Interviewer: What surface does the binder cover?

Designer: A long, largely hydrophobic face with polar edges, formed by the helices of ESAT-6, a type VII secretion system (Wss) protein from Actinokineospora.

Interviewer: The target sequence is MSIQDQAQQLAGLADRLPTGGIQQLNNELQQIGQQVSSLLGQTQSANAVHSILSQAQNVANDLGQLLEQARTEITNAAHHHLSAG

Our 94-residue minibinder starts as SSFDFERAFEEFKRAVSEAGPEAIEAFVRAIESSGFEERLRSILRQLERILERVEKVPLDPELLERLIEFLEFLIKIVKFLLEKFEEAKKKAKQ

Predicted structure:
């Protein structure tokens, strides 16, 4: 496999990382939080749900940042292969 | 609700499957630095703990199902990436 073929395959992997999907899912978590507030108000049950939603959003953000960093590293590796070639 | 979790994950899996072993090794090396595997394992533990808490909360069944689907999708992504790290490490020892 040539250096150029490896760079193309690396670029393809970077483009397929599901980073956009995680952002969409975070938007859905915010919508769930609004529905919980509308249905349950300020009860202890609502507060427990909001705590769980906040933790899920934080973890999703951490994963999204990690995947974006991975996409950048893969893109840089693909660029270095093309430049080196 | 417009996002198709299963399709997005299947497309990612297909791209990895089509890449071949040299590209997988380069993928793992590109994301190996700065403790990516350790961060993925920490994220997995947090997701599993959140899922256990969700099962104990009195929430509308429709909202609960969506939250569980979200958490399970993230877990699938993390587990798949960890699997590729383990595979790459086994090949490096051979």
């Amino acid at each position: 496999m040539s250096i150029q073929d490896q760079a193309q395959q690396l670029a393809g992997l970077a483009d397929r990382l599901p980073t956009g999907g995680i952002q969409q899912l975070n938007n859905e978590l915010q919508q769930i939080g609004q529905q919980v507030s509308s249905l349950l108000g300020q009860t202890q049950s609502a507060n427990a749900v909001h705590s769980i939603l906040s933790q899920a959003q934080n973890v999703a953000n951490d994963l999204g940042q990690l995947l974006e960093q991975a996409r950048t590293e893969i893109t840089n590796a693909a660029h270095h292969h093309l430049s080196a070639g | 609700s417009s996002f198709d979790f299963e399709r997005a994950f299947e497309e990612f899996k297909r791209a990895v499957s089509e890449a071949g072993p040299e590209a997988i090794e380069a993928f793992v090396r590109a994301i190996e630095s700065s403790g990516f595997e350790e961060r993925l394992r920490s994220i997995l533990r947090q997701l599993e703990r959140i899922l256990e808490r969700v099962e104990k909360v009195p929430l509308d069944p429709e909202l609960l199902e969506r939250l569980i689907e979200f958490l399970e999708f993230l877990i699938k992504i993390v587990k798949f990436l960890l699997e590729k790290f383990e595979e790459a490490k086994k090949k490096a020892k051979q």

How are its mutations judged?

Designer: Against the template, the best design so far. All structures and outcomes here are computed, not measured.

Interviewer: Round one puts phenylalanine in place of binder Leu67, which rests on target Leu53. What happens?

Designer: Predicted binding is about the same, so the template stays. The ring also reaches target Leu29, Ile52 and Ala56, suggesting that this patch accepts bulk without rewarding it.

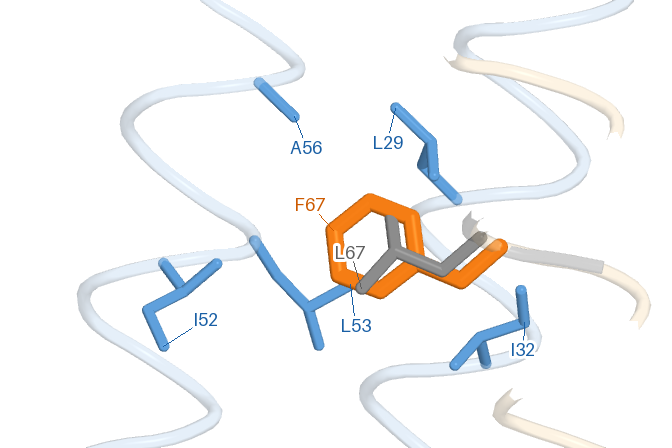
Phenylalanine (orange) in place of Leu67 (gray), with target Leu29, Ile52, Leu53 and Ala56 (blue). Only one of the repeated predictions is pictured each time, with dashes for its possible hydrogen bonds; only those that persist from model to model count as bonds in the text.

Interviewer: What about histidine in place of Arg66, which forms a salt bridge with target Glu28, and methionine in place of Leu81, which grazes target Leu67?

Designer: The pair is predicted to bind far more weakly, with no reliable placement. Shorter, mostly neutral histidine probably loses the bridge, though either mutation could be responsible.

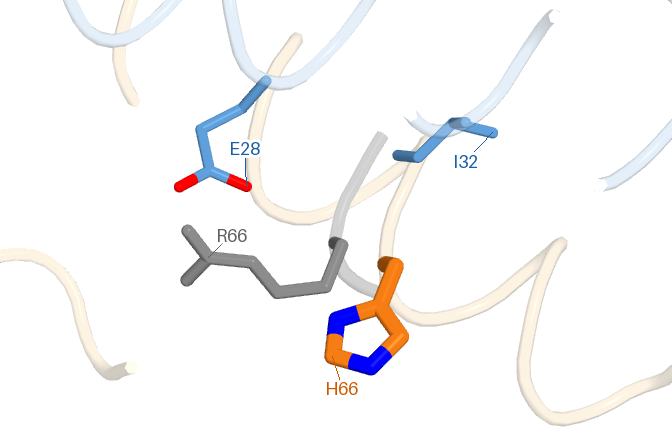
Histidine in place of Arg66, with target Glu28 and Ile32.

Interviewer: And lysine in place of Ala23, which touches target Gln9, with valine in place of Ile43, which meets target Asp62 and Leu63?

Designer: The modelled interface deteriorates sharply, leaving the binder's position uncertain. Lysine may crowd its site, or valine may leave a gap.

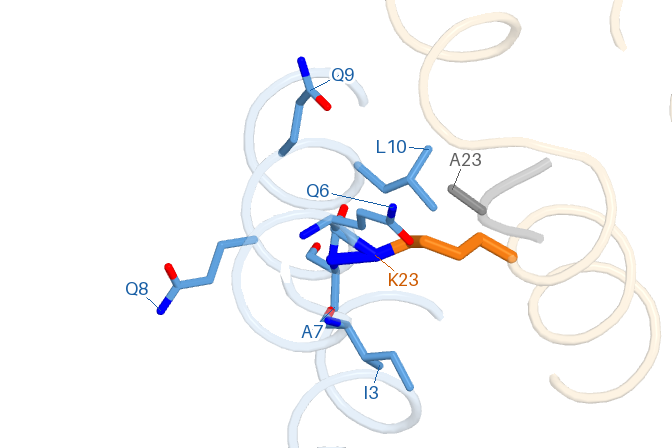
Lysine in place of Ala23, with target Gln6, Gln9 and Leu10.

Interviewer: Binder Arg53 lies against target Ile52 and hydrogen-bonds to Gln55. What does leucine do in its place?

Designer: It is expected to reduce affinity, and no dependable complex emerges. This partly polar edge may prefer a polar side chain.

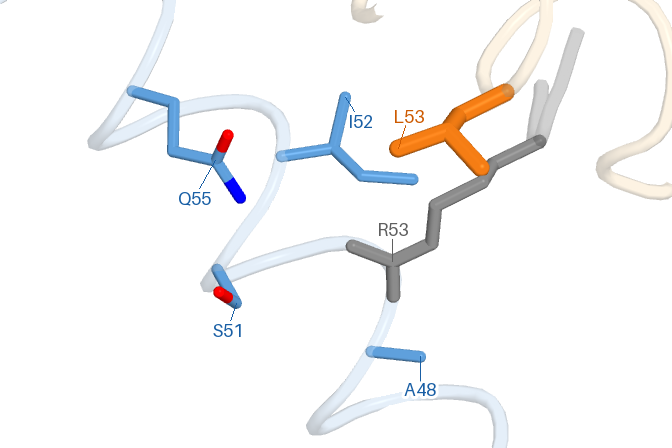
Leucine in place of Arg53, with target Ser51, Ile52 and Gln55.

Interviewer: How about tyrosine in place of Ala23, the neighbour of target Gln9?

Designer: That is predicted to diminish binding, although tyrosine keeps Gln9 and adds target Met1 and Gln6. Together with the lysine round, it suggests that a small residue fits better.

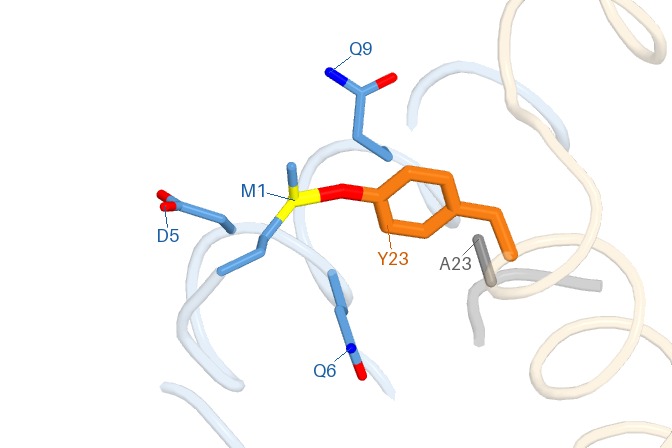
Tyrosine in place of Ala23, with target Met1, Gln6 and Gln9.

Interviewer: Round six has leucine in place of Glu11, which only brushes target Arg16.

Designer: Predicted binding falls steeply, with no convincing arrangement of the partners. So faint a contact doesn't explain that, though lost charge attraction might contribute.

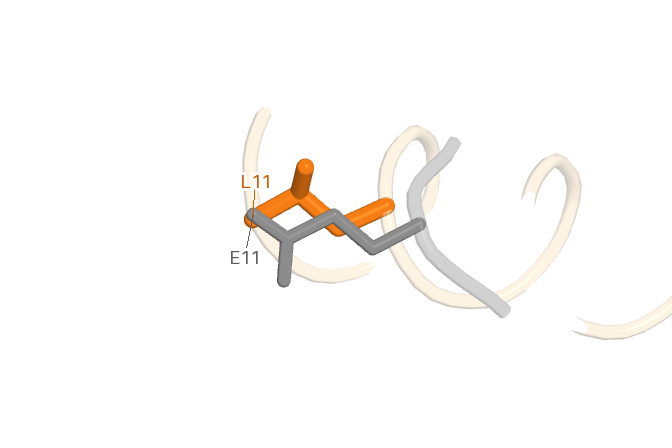
Leucine in place of Glu11, with no target residue near enough to draw.

Interviewer: Next comes alanine in place of Phe12, which covers target Arg16, Leu17 and Pro18, plus methionine in place of Leu67, beside target Leu53.

Designer: This is expected to reduce affinity greatly, and the new contacts are uncertain. Removing the ring plausibly leaves a hollow, but methionine's share is unknown. The starting design remains the template.

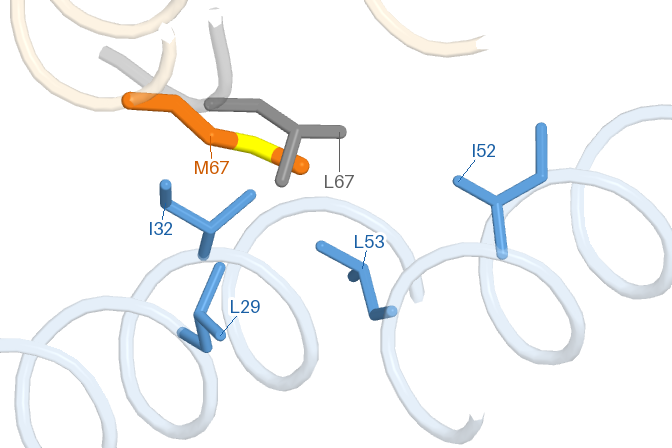
Methionine in place of Leu67, with target Leu29, Ile32, Ile52 and Leu53.

Interviewer: What about isoleucine in place of Phe70, which sits against target Leu25 and Leu29?

Designer: It is predicted to bind far more tightly and becomes the template. Isoleucine touches both leucines, while elsewhere the backbone of binder Gly20 gains a hydrogen bond to target Gln9 and some packing is rearranged. The smaller side chain may let the helices settle together more comfortably.

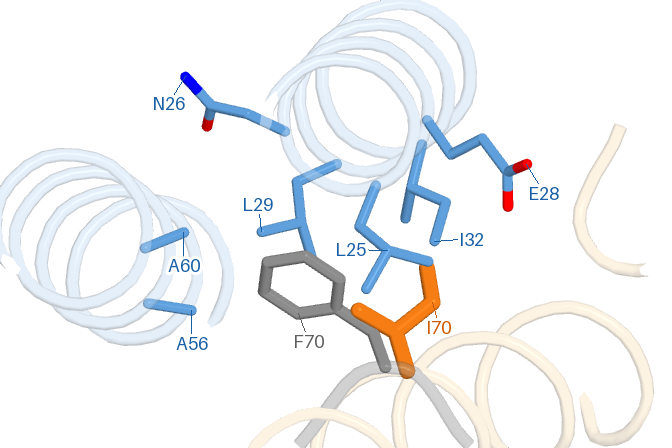
Isoleucine in place of Phe70, with target Leu25 and Leu29.

Interviewer: And arginine in place of Phe12, the ring over target Arg16, Leu17 and Pro18?

Designer: The modelled interface deteriorates. Arginine retains only Arg16, hydrogen-bonding to its backbone, and the binder shifts, losing contacts with target Gln9 and Leu10. A charged group seems a poor cover for the leucine and proline.

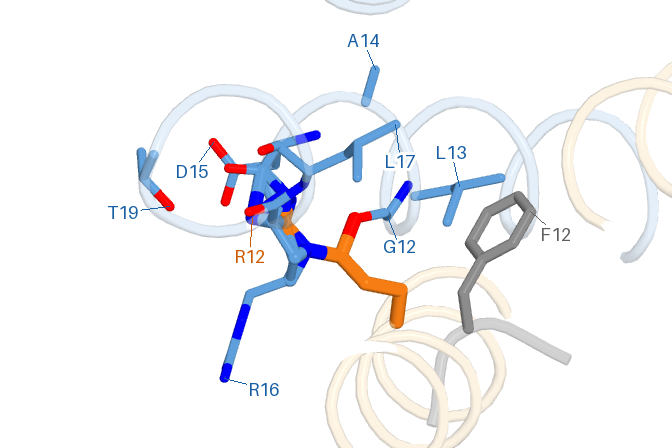
Arginine in place of Phe12, with target Leu13, Arg16 and Leu17.

Interviewer: Round ten puts glutamate in place of Asp4, which has no lasting contact, and serine in place of binder Gly20, whose backbone bonds to target Gln9.

Designer: Together they are predicted to boost binding, and both are kept. Glutamate hydrogen-bonds to target Gln24. Serine preserves the backbone bond, adds another to Gln9 and touches target Met1. The longer reach, the new hydroxyl or both could be helping.

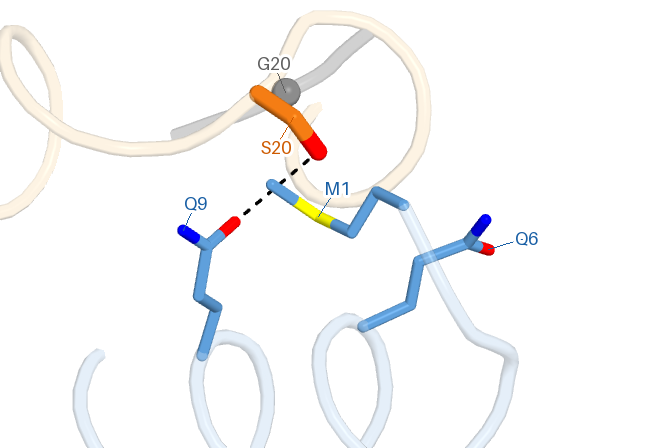
Serine in place of binder Gly20, with target Met1, Gln6 and Gln9.

Interviewer: Now take histidine in place of Phe5, which lies on target Gly21, Gln24 and Leu25, and glutamate in place of Ala8, which skims target Arg16 and Pro18.

Designer: The modelled interface improves, so both join the template. Histidine keeps those contacts and hydrogen-bonds to Gln24 through side chain and backbone. Glutamate rests on Pro18 and bonds to the backbone of target Gly20 and Gly21. The pair probably satisfies exposed polar groups, though neither can be credited alone.

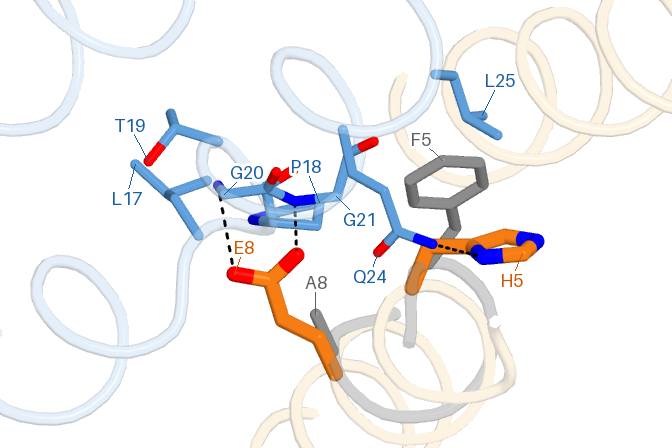
Histidine in place of Phe5 and glutamate in place of Ala8, with target Pro18, Gly20, Gly21 and Gln24.

Interviewer: Binder Arg53 now bonds to target Ser51 and Gln55, and binder Leu74 touches target Ile22 and Ala60. What about asparagine in place of Arg53 and phenylalanine in place of Leu74?

Designer: Expected affinity hardly moves, and neither is kept. Asparagine merely grazes target Ile52, while phenylalanine adds target Leu25 and Leu63. Extra packing may offset the lost bonds.

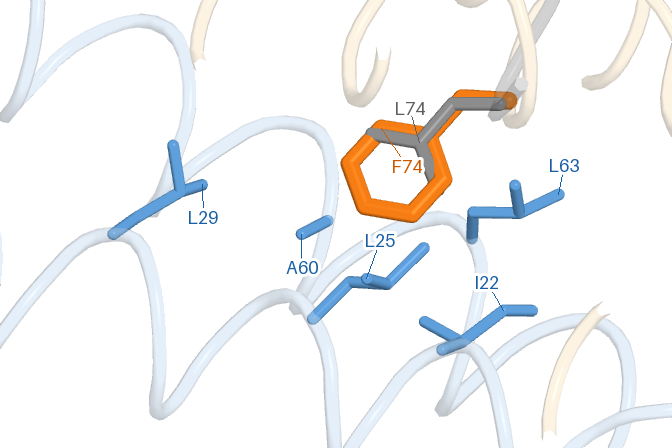
Phenylalanine in place of Leu74, with target Ile22, Leu25, Ala60 and Leu63.

Interviewer: And glutamine in place of that same Arg53, with proline in place of Leu59, a loop residue touching target Val49?

Designer: Predicted binding is comparable, so the template stands. Glutamine keeps target Ile52 and the Gln55 bond. Proline loses steady contact, but binder Leu64 picks up Val49, perhaps compensating.

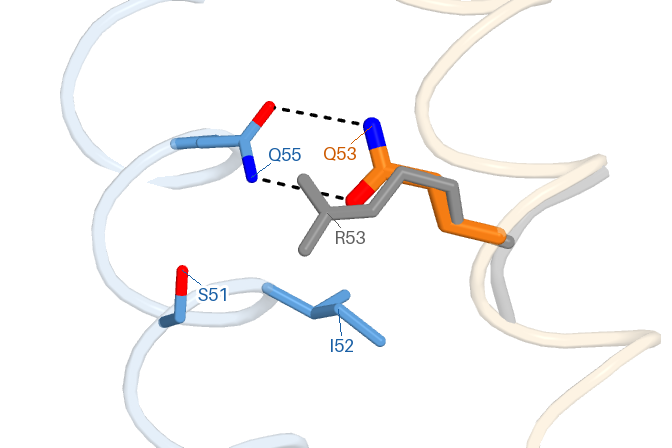
Glutamine in place of Arg53, with target Ser51, Ile52 and Gln55.

Interviewer: What of threonine in place of Val57, against target Val49 and Ile52, and valine in place of Ile70, against target Leu25 and Leu29?

Designer: The modelled interface holds level, leaving the template unchanged. Threonine keeps only Ile52, while valine keeps both leucines and adds target Glu28. A compact branched residue again appears sufficient at binder position 70.

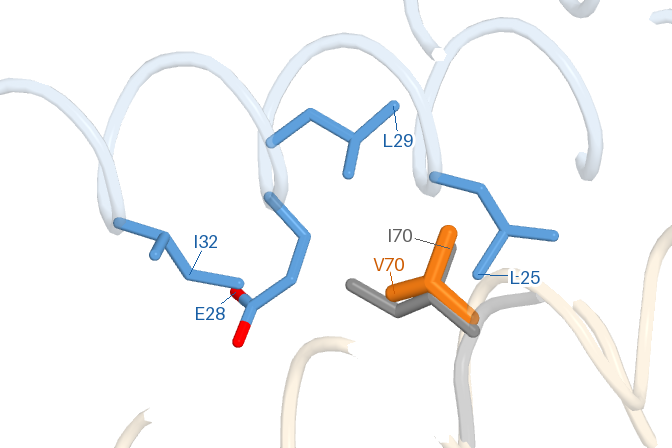
Valine in place of Ile70, with target Leu25, Glu28 and Leu29.

Interviewer: Round fifteen has proline in place of Ala19, which brushes target Gln9 and Leu13, and leucine in place of Ile43, on target Val59, Asp62 and Leu63.

Designer: That design is predicted to bind more weakly. Proline meets Gln9 and leucine keeps the same partners, but hydrogen bonds to target Glu73 and Ser51 disappear elsewhere. A stiffer loop or different branching might nudge the helices.

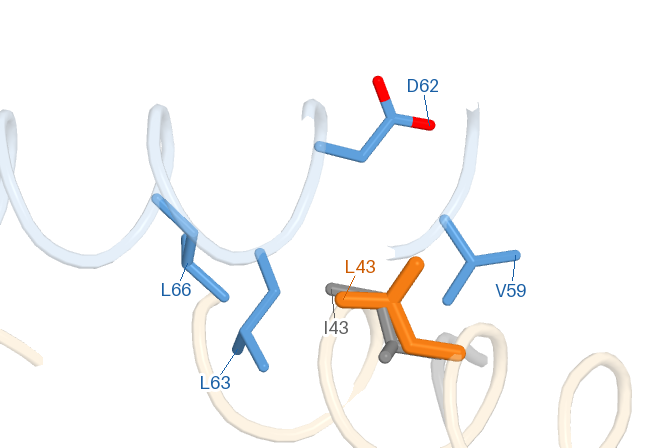
Leucine in place of Ile43, with target Val59, Asp62 and Leu63.

Interviewer: And histidine in place of Ser2, which hydrogen-bonds to target Gln24, with glutamate in place of Leu47, beside target Val59?

Designer: Affinity is expected to stay similar, and neither is adopted. Histidine scarcely reaches Gln24, while glutamate still touches Val59, possibly through its nonpolar stem.

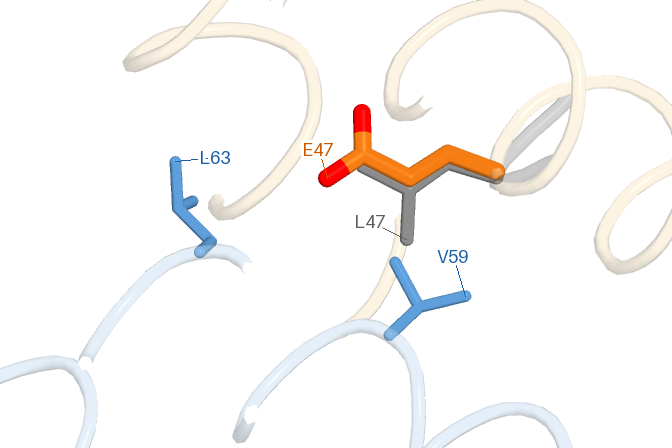
Glutamate in place of Leu47, with target Val59 and Leu63.

Interviewer: Which design comes out best?

Designer: The template from round eleven, predicted to bind far more tightly than the start, with a confidently modelled interface. It carries Glu4, His5, Glu8, Ser20 and Ile70, and reads SSFEHEREFEEFKRAVSEASPEAIEAFVRAIESSGFEERLRSILRQLERILERVEKVPLDPELLERLIEILEFLIKIVKFLLEKFEEAKKKAKQ

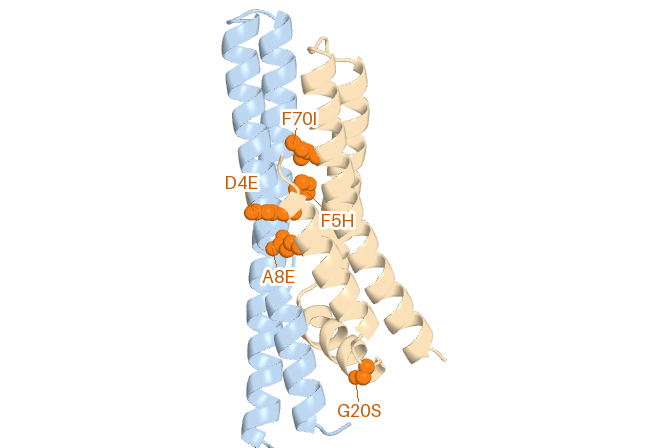
The final complex, with the target pale blue, the binder pale orange and the mutated side chains as orange spheres.

Interviewer: So what does this target want from a binder?

Designer: The predictions favor a hydrophobic centre shaped to fit: binder Phe12 over target Leu17 and Pro18, compact Ile70 against target Leu25 and Leu29, and binder Phe27, Phe36, Ile43 and Leu74 along the remaining face. Around it they favor polar partners: binder His5 at target Gln24, Glu8 at the backbone of target Gly20 and Gly21, and Ser20 at target Gln9, although each arrives in a paired mutation.

They also favor keeping binder position 23 small, 53 polar, 11 as glutamate and, less certainly, 66 as arginine beside target Glu28. They argue against removing the ring at 12, restoring it at 70, or adding bulk merely to touch more of the target.